The target is a stress responsive protein from Planctomycetota.

Target sequence: MLSHAVYFTMKDKGSIKSLIESCRTHLTNHPGVLSFAVGTCASEYDRQVNDRDFDVALEIIFESHAAHDTYQTSDRHQQFIADNAEKWAQVRVFDVDVDTLERN

Starting minibinder sequence: SNLSFREATDAVADAFFEALKNKDFDEALRRVERSGARDMFNFLFGGQEAVASNYFEPFLRLGMSREEIRAKLRRLARLAEEARERRRR

Modelled complex:
Amino acid sequence: MLSHAVYFTMKDKGSIKSLIESCRTHLTNHPGVLSFAVGTCASEYDRQVNDRDFDVALEIIFESHAAHDTYQTSDRHQQFIADNAEKWAQVRVFDVDVDTLERN
Amino acid sequence: SNLSFREATDAVADAFFEALKNKDFDEALRRVERSGARDMFNFLFGGQEAVASNYFEPFLRLGMSREEIRAKLRRLARLAEEARERRRR
Repeated sequence: MLSHAVYFTMKDKGSIKSLIESCRTHLTNHPGVLSFAVGTCASEYDRQVNDRDFDVALEIIFESHAAHDTYQTSDRHQQFIADNAEKWAQVRVFDVDVDTLERN
Repeated sequence: SNLSFREATDAVADAFFEALKNKDFDEALRRVERSGARDMFNFLFGGQEAVASNYFEPFLRLGMSREEIRAKLRRLARLAEEARERRRR
């Protein structure tokens, strides 16, 4: 089980909405996805430990590394990169081997 | 530089194919510079080595050949050109 979290800083903040729409269009409905979330920085939480240096966060939990690799190499993911990569000022990726997932 | 669209695309693919064998991300950029493909790299990946490495590494992990990696990047370049044209309309 792999958590794949991506934090985008946009060159132009006017592109935030279009990036979220692109994530919804191209990055949903992939095989082996247990959870999909995309959103913006909740900047009201501004303690010293809060990292607020991003505009859009994409957070996906895959059932396996194989499901993640299938997603990364997919034609839809390639289209997502082609449409959006020049809009990014910074991209940070955090991949986690998930030890514990609790669903209520 | 005098590289065609395809030549520049292939040069970027070759740079990352060779450099990422040893996970040498700085060498990838040096190879892009030496080949004259900086403009293509900026076009495809927003000038960011980390975006490019994230793009290429899964294909390399699957054991794709240099020619297969070139083919993947040529497809990306076509899609990116089409996306740019849509934005100009």

All structures and outcomes here are computed, so each verdict reflects a predicted interface and not a measured affinity.

## Variant 1

Q48I+R75Y+A80Y replaces the binder's loop residue Gln48, which hydrogen-bonds to the backbone of target Trp88, and helix 5 residues Arg75 and Ala80, which meet target Asp75 and Ala82. Predicted affinity decreases sharply, and the starting design remains the parent sequence. The binder cannot be placed reliably, perhaps because polar contacts are lost or tyrosine crowds target Ala82.

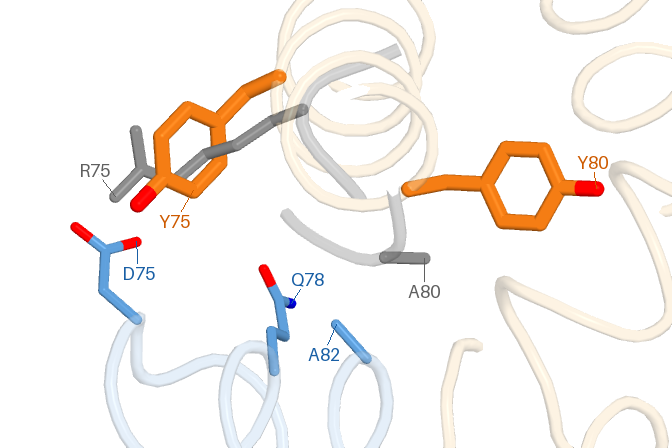
R75Y+A80Y near target Asp75, Gln78 and Ala82, with old side chains gray, new ones orange and target residues blue. These views use one predicted model apiece and draw its polar contacts as dashes; some don't hold up in repeat predictions, and the text doesn't count them.

## Variant 2

G46I+L79Q+A83R changes a loop glycine grazing target Ala85 and Glu86, a helix 5 leucine against target Gln78 and Gln79, and an alanine against target Asp83. It comes out far behind in the prediction. The glutamine bonds to target Gln79 and the arginine pairs with target Glu86, but binder Arg84 loses that partner and binder Val51 leaves target Trp88. The new contacts may displace useful ones.

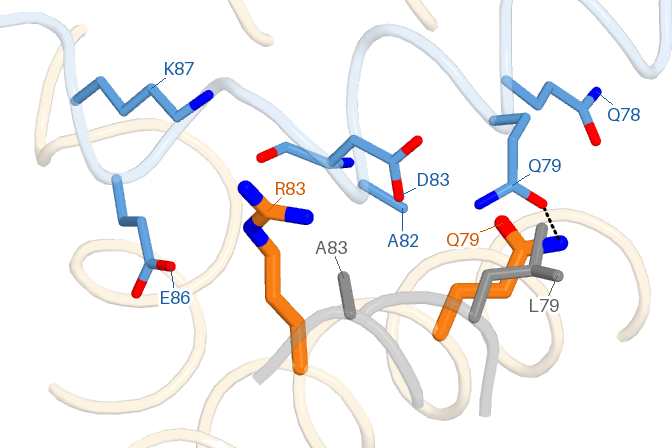
A83R+L79Q beside target Gln79, Ala82, Asp83 and Glu86.

## Variant 3

F59L+L76A+R87Y alters helix 4 packing at target Thr73, the leucine covering target Gln78, Ile81 and Ala82, and a salt bridge to target Glu86. The variant is inferior by the score. Binder Leu59 keeps its contact, but Ala76 reaches only target Gln78, and the tyrosine finds no stable partner. These losses probably outweigh binder Gln48's added contacts with target Gln90 and Val91.

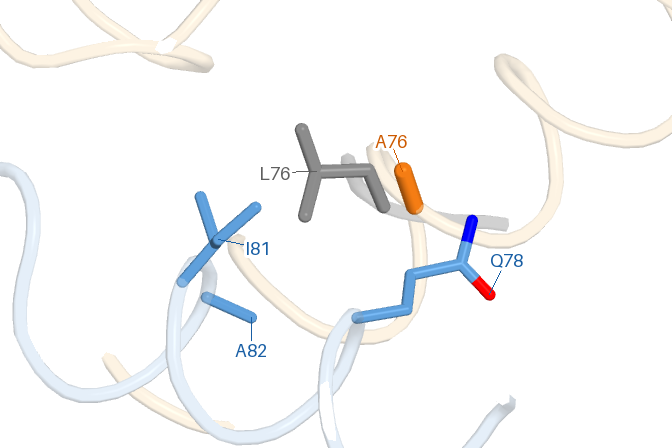
L76A facing target Gln78, Ile81 and Ala82.

## Variant 4

F43E+L44I+L76F enlarges that same leucine and replaces helix 3 residues that skim target Glu86 and Ala85. The modelled interface deteriorates badly. Binder Phe76 retains leucine's partners, but the helix 3 residues disengage and binder Val51 loses target Trp88 and Val91. The larger ring might shift the binder, though its effect is not isolated.

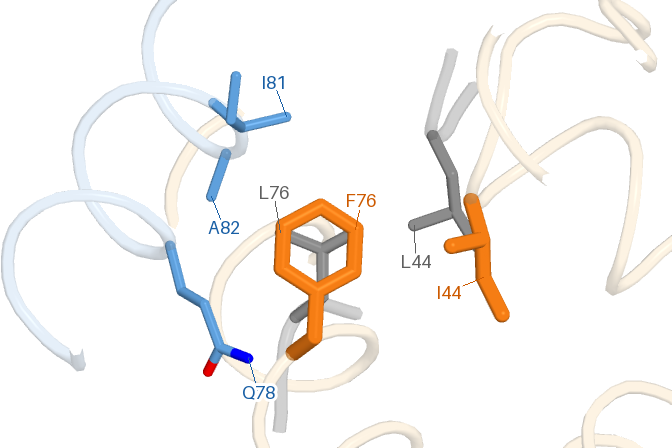
L76F+L44I with target Gln78, Ile81 and Ala82.

## Variant 5

F45I+G46D+A80W changes binder residues at the fringe of target Ala85 and Glu86, plus the alanine facing target Ala82. The combination is expected to hurt considerably. No dependable binding mode emerges: aspartate could repel target Glu86, and tryptophan may not fit.

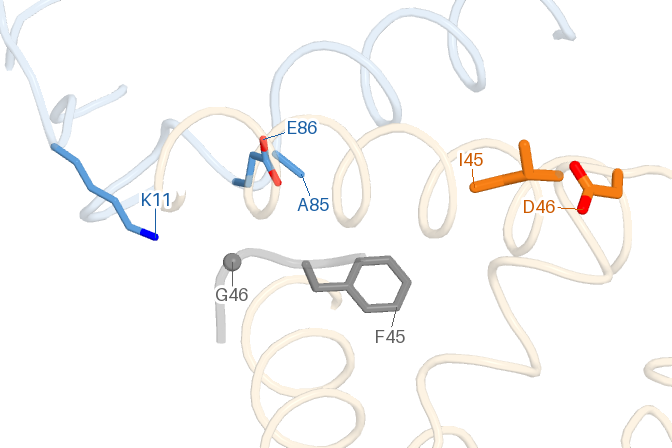
G46D+F45I overlaid on the parent pose near target Lys11, Ala85 and Glu86.

## Variant 6

F43L+R75N+L76F alters a glancing contact with target Glu86, the salt bridge to target Asp75 and the packing around target Ile81. Predicted affinity decreases steeply. Binder Asn75 only brushes target Gln78, and binder Arg84 loses its salt bridge. Phenylalanine again keeps leucine's partners, suggesting that touching the same residues does not ensure an equal fit.

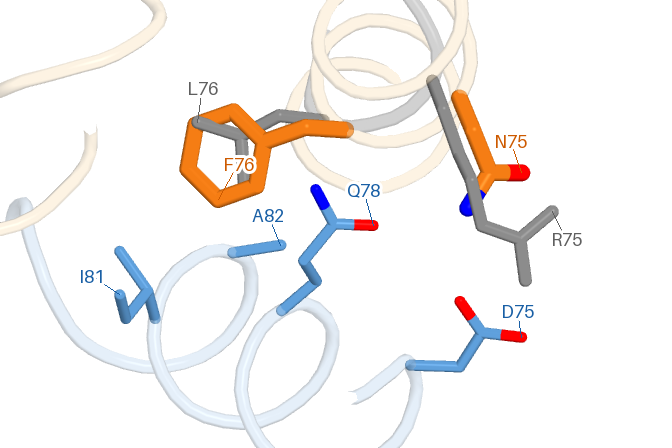
L76F+R75N beside target Asp75, Gln78, Ile81 and Ala82.

## Variant 7

L79T+A80F+A83Y remodels the helix 5 face lying against target Gln78, Gln79, Ala82 and Asp83. It is far inferior by the score, and its placement is uncertain. Aromatic rings replacing alanines plausibly hold the helices apart.

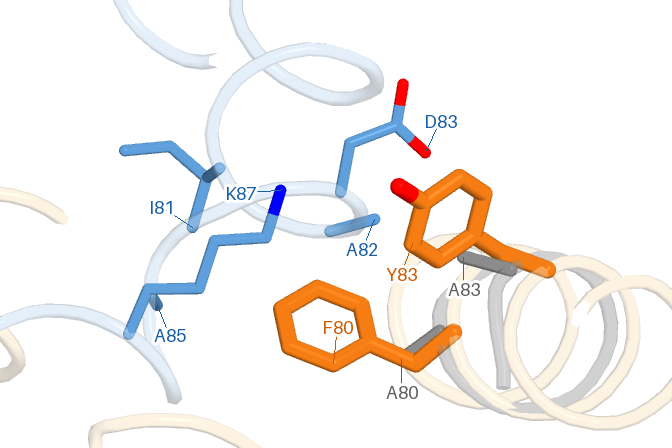
A83Y+A80F superimposed on the parent pose near target Ala82 and Asp83.

## Variant 8

Y55F+L79R+A80L removes a helix 4 hydroxyl bonded to target Gln78 and enlarges residues resting on target Gln78, Gln79 and Ala82. The prediction puts it far behind, with no trustworthy complex. Crowding along helix 5 is possible, and the hydroxyl's contribution cannot be separated.

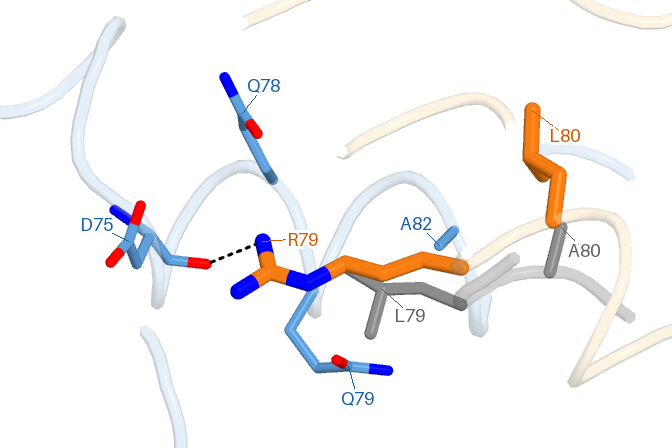
L79R+A80L with target Asp75, Gln78, Gln79 and Ala82.

## Variant 9

G46F+K72N+A80I replaces the glycine near target Ala85, a helix 5 lysine whose backbone bonds to target Gln78, and the alanine on target Ala82. The modelled interface deteriorates severely, leaving no clear orientation. Another enlargement of binder Ala80 suggests that space there is tight.

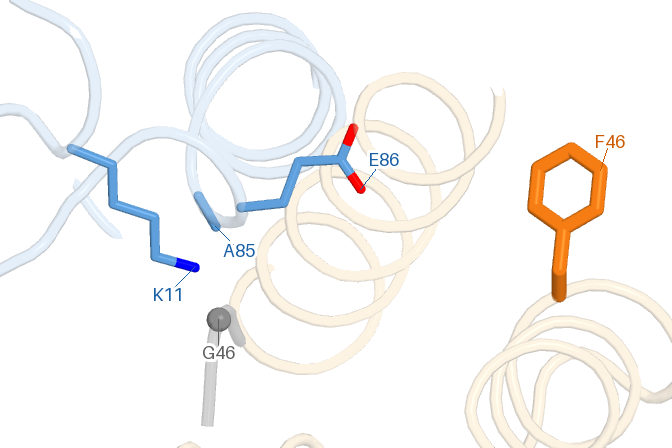
G46F laid onto the parent pose beside target Lys11, Ala85 and Glu86.

## Variant 10

L62H+L76D+A83H puts polar side chains where the binder contacts target Thr73, the Ile81 patch and Asp83. Predicted affinity decreases greatly, and the docking is unresolved. Burying aspartate against nonpolar target Ile81 and Ala82 is a likely cost.

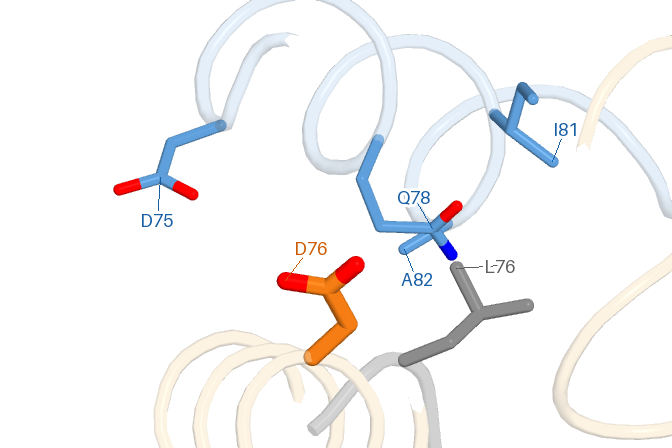
L76D among target Asp75, Gln78, Ile81 and Ala82.

## Variant 11

K72I+R86K+R87P changes the lysine beside target Gln78 and the helix 5 arginines paired with target Asp83 and Glu86. This set is expected to hurt greatly and yields no credible placement. Proline removes a positive charge and may also distort the helix end.

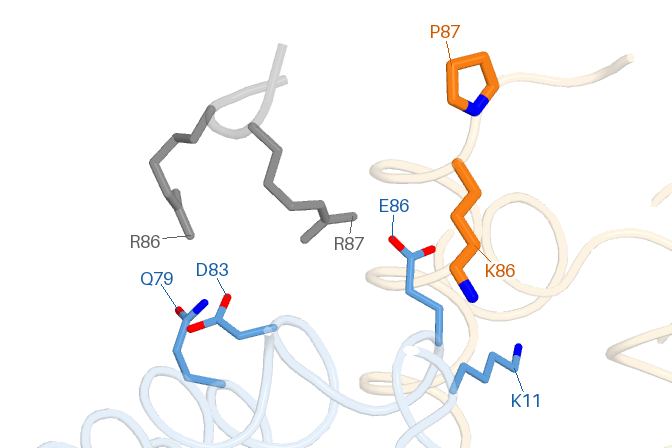
R87P+R86K overlaid on the parent pose near target Asp83 and Glu86.

## Variant 12

F45E+Y55D+R75H replaces a phenylalanine skimming target Ala85, the tyrosine on target Gln78 and the arginine paired with target Asp75. By the score it is much inferior. No reliable contacts can be read, but added negative charge probably suits this acidic surface poorly.

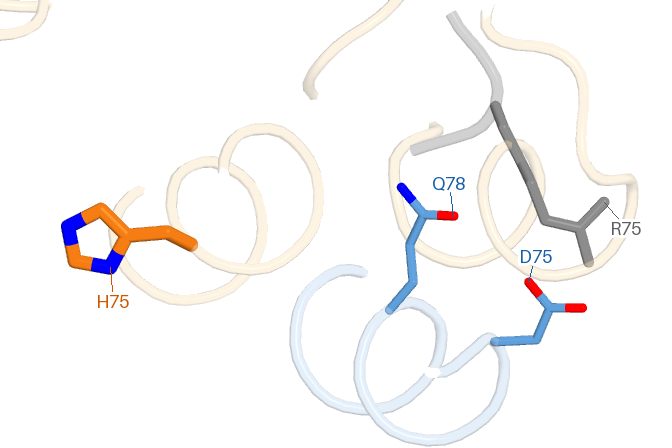
R75H superimposed on the parent pose beside target Asp75 and Gln78.

## Variant 13

Q48W+V51H+P58S changes the glutamine bonded to target Trp88, a helix 4 valine against target Trp88 and Val91, and a proline against target Gln72. The variant comes out behind in the prediction. Tryptophan rests on target Val91 without the backbone bond, and histidine hardly reaches that residue. Serine's new hydrogen bond to target Asp69 and extra helix 4 packing apparently do not compensate.

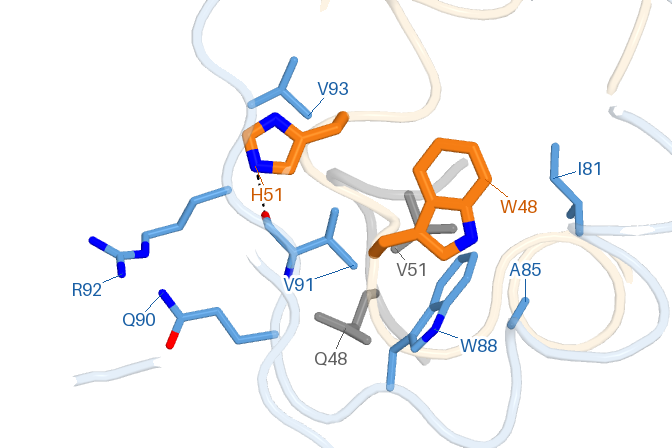
Q48W+V51H around target Trp88, Gln90 and Val91.

## Variant 14

F45I+R61N+A80I alters a marginal contact with target Ala85, helix 4's salt bridge to target Asp69 and the alanine on target Ala82. The modelled interface deteriorates sharply, so the parent sequence is still the starting design. The binder has no well-defined position, possibly through lost charge pairing and crowding.

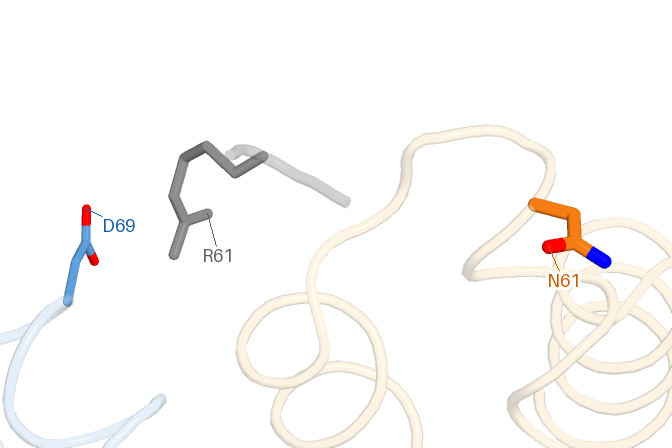
R61N laid onto the parent pose opposite target Asp69.

## Variant 15

Q48H+P58V+R75N revisits the glutamine bonded to target Trp88, the proline on target Gln72 and the arginine paired with target Asp75. Predicted affinity increases, and this becomes the parent sequence.

Binder His48 hydrogen-bonds to the backbones of target Ala85 and Trp88 while lying against Trp88, Ala89 and Val91. Binder Val58 covers target Asp69 and Gln72, and binder Asn75 bonds to target Gln78. Binder Val51 trades target Val91 for Ile81, while binder Phe59 and Leu62 leave target Thr73.

Histidine may help by combining hydrogen bonding with a compact ring, and removing proline may steady helix 4. No mutation earns sole credit, and R75N also appeared in the much inferior variant 6.

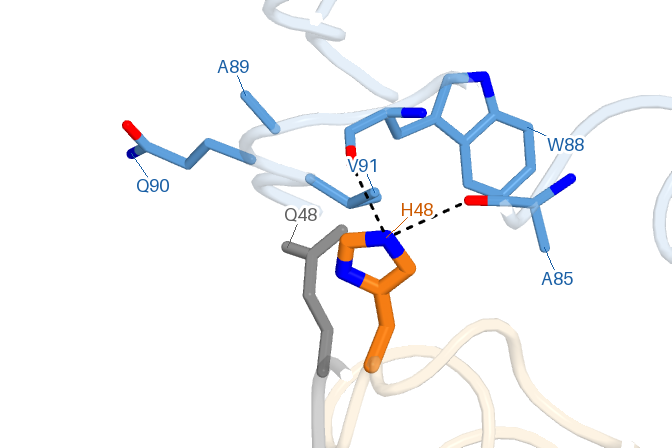
Q48H beside target Ala85, Trp88, Ala89 and Val91.

## Variant 16

N54D+R61V+L76H changes a helix 4 asparagine bonded to target Gln72, the arginine paired with target Asp69 and the leucine over target Ile81. It is far inferior by the score and is not carried forward. Both the hydrogen bond and the salt bridge disappear. Histidine keeps leucine's partners, but may be too polar or the wrong shape for them.

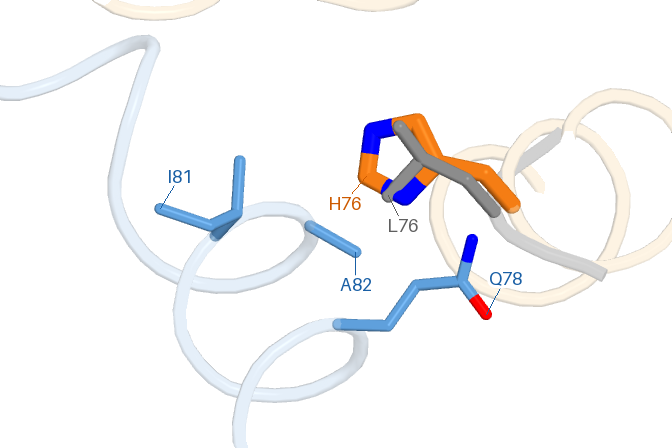
L76H against target Gln78, Ile81 and Ala82.

## Variant 17

Y55F+L62Q+K72L replaces the tyrosine bonded to target Gln78, a leucine now against target Asp69, and the lysine bonded to target Thr73 and Gln78. The modelled interface improves, and all three mutations are kept.

Binder Phe55 settles on target Ile81, binder Gln62 hydrogen-bonds to target Asp69, and binder Leu72 lies along target Thr73 and Gln78. The likely gain is better matched chemistry, with a nonpolar ring on isoleucine and an amide beside aspartate. Y55F also appeared in variant 8, which suggests that the accompanying mutations or the earlier parent drove that loss.

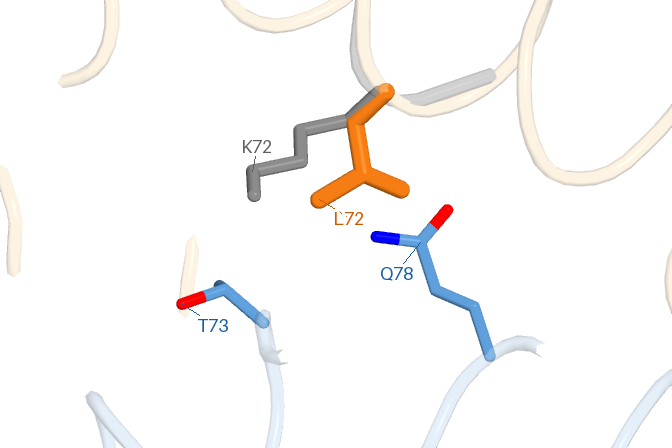
K72L alongside target Thr73 and Gln78.

## What the predictions favor

The best design is variant 17, carrying Q48H+Y55F+P58V+L62Q+K72L+R75N. It is far superior to the start by the score, and its interface is predicted with confidence.

Final sequence: SNLSFREATDAVADAFFEALKNKDFDEALRRVERSGARDMFNFLFGGHEAVASNFFEVFLRQGMSREEIRALLRNLARLAEEARERRRR

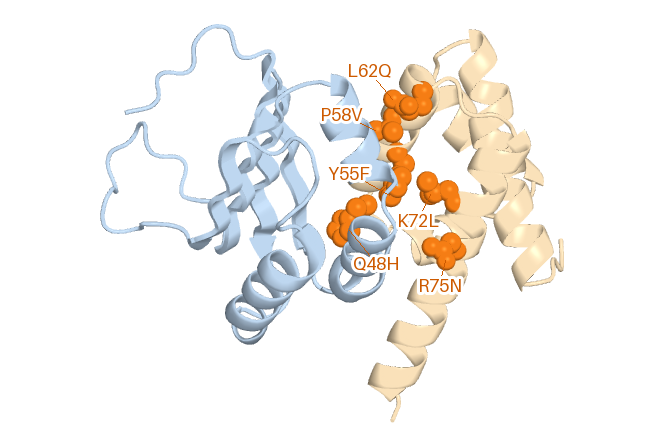
The final complex, with the target pale blue, the binder pale orange and side chains that differ from the start as orange spheres.

Because mutations always came in groups, preferences at single positions are inferences. The predictions favor a nonpolar center, with binder Val51, Phe55 and Leu76 around target Ile81, and binder Leu72 and Leu79 flanking target Gln78. At binder position 48, they favor a side chain such as histidine that both packs and bonds to the backbone around target Trp88.

Around this center, they favor complementary polar groups: binder Asn54 and Asn75 for target Gln72 and Gln78, binder Arg61 and Gln62 for target Asp69, and binder Arg86 and Arg87 for target Asp83 and Glu86. Binder Val58 adds compact packing at target Asp69 and Gln72.

The clearest things to avoid are enlarging binder Ala80, which always accompanied an uncertain placement, and replacing binder Leu76, where smaller, aromatic and charged residues all appeared in inferior variants. The predictions also disfavor sets that enlarge binder Gly46 or Ala83, add acidic residues facing the target, or put proline at the end of helix 5.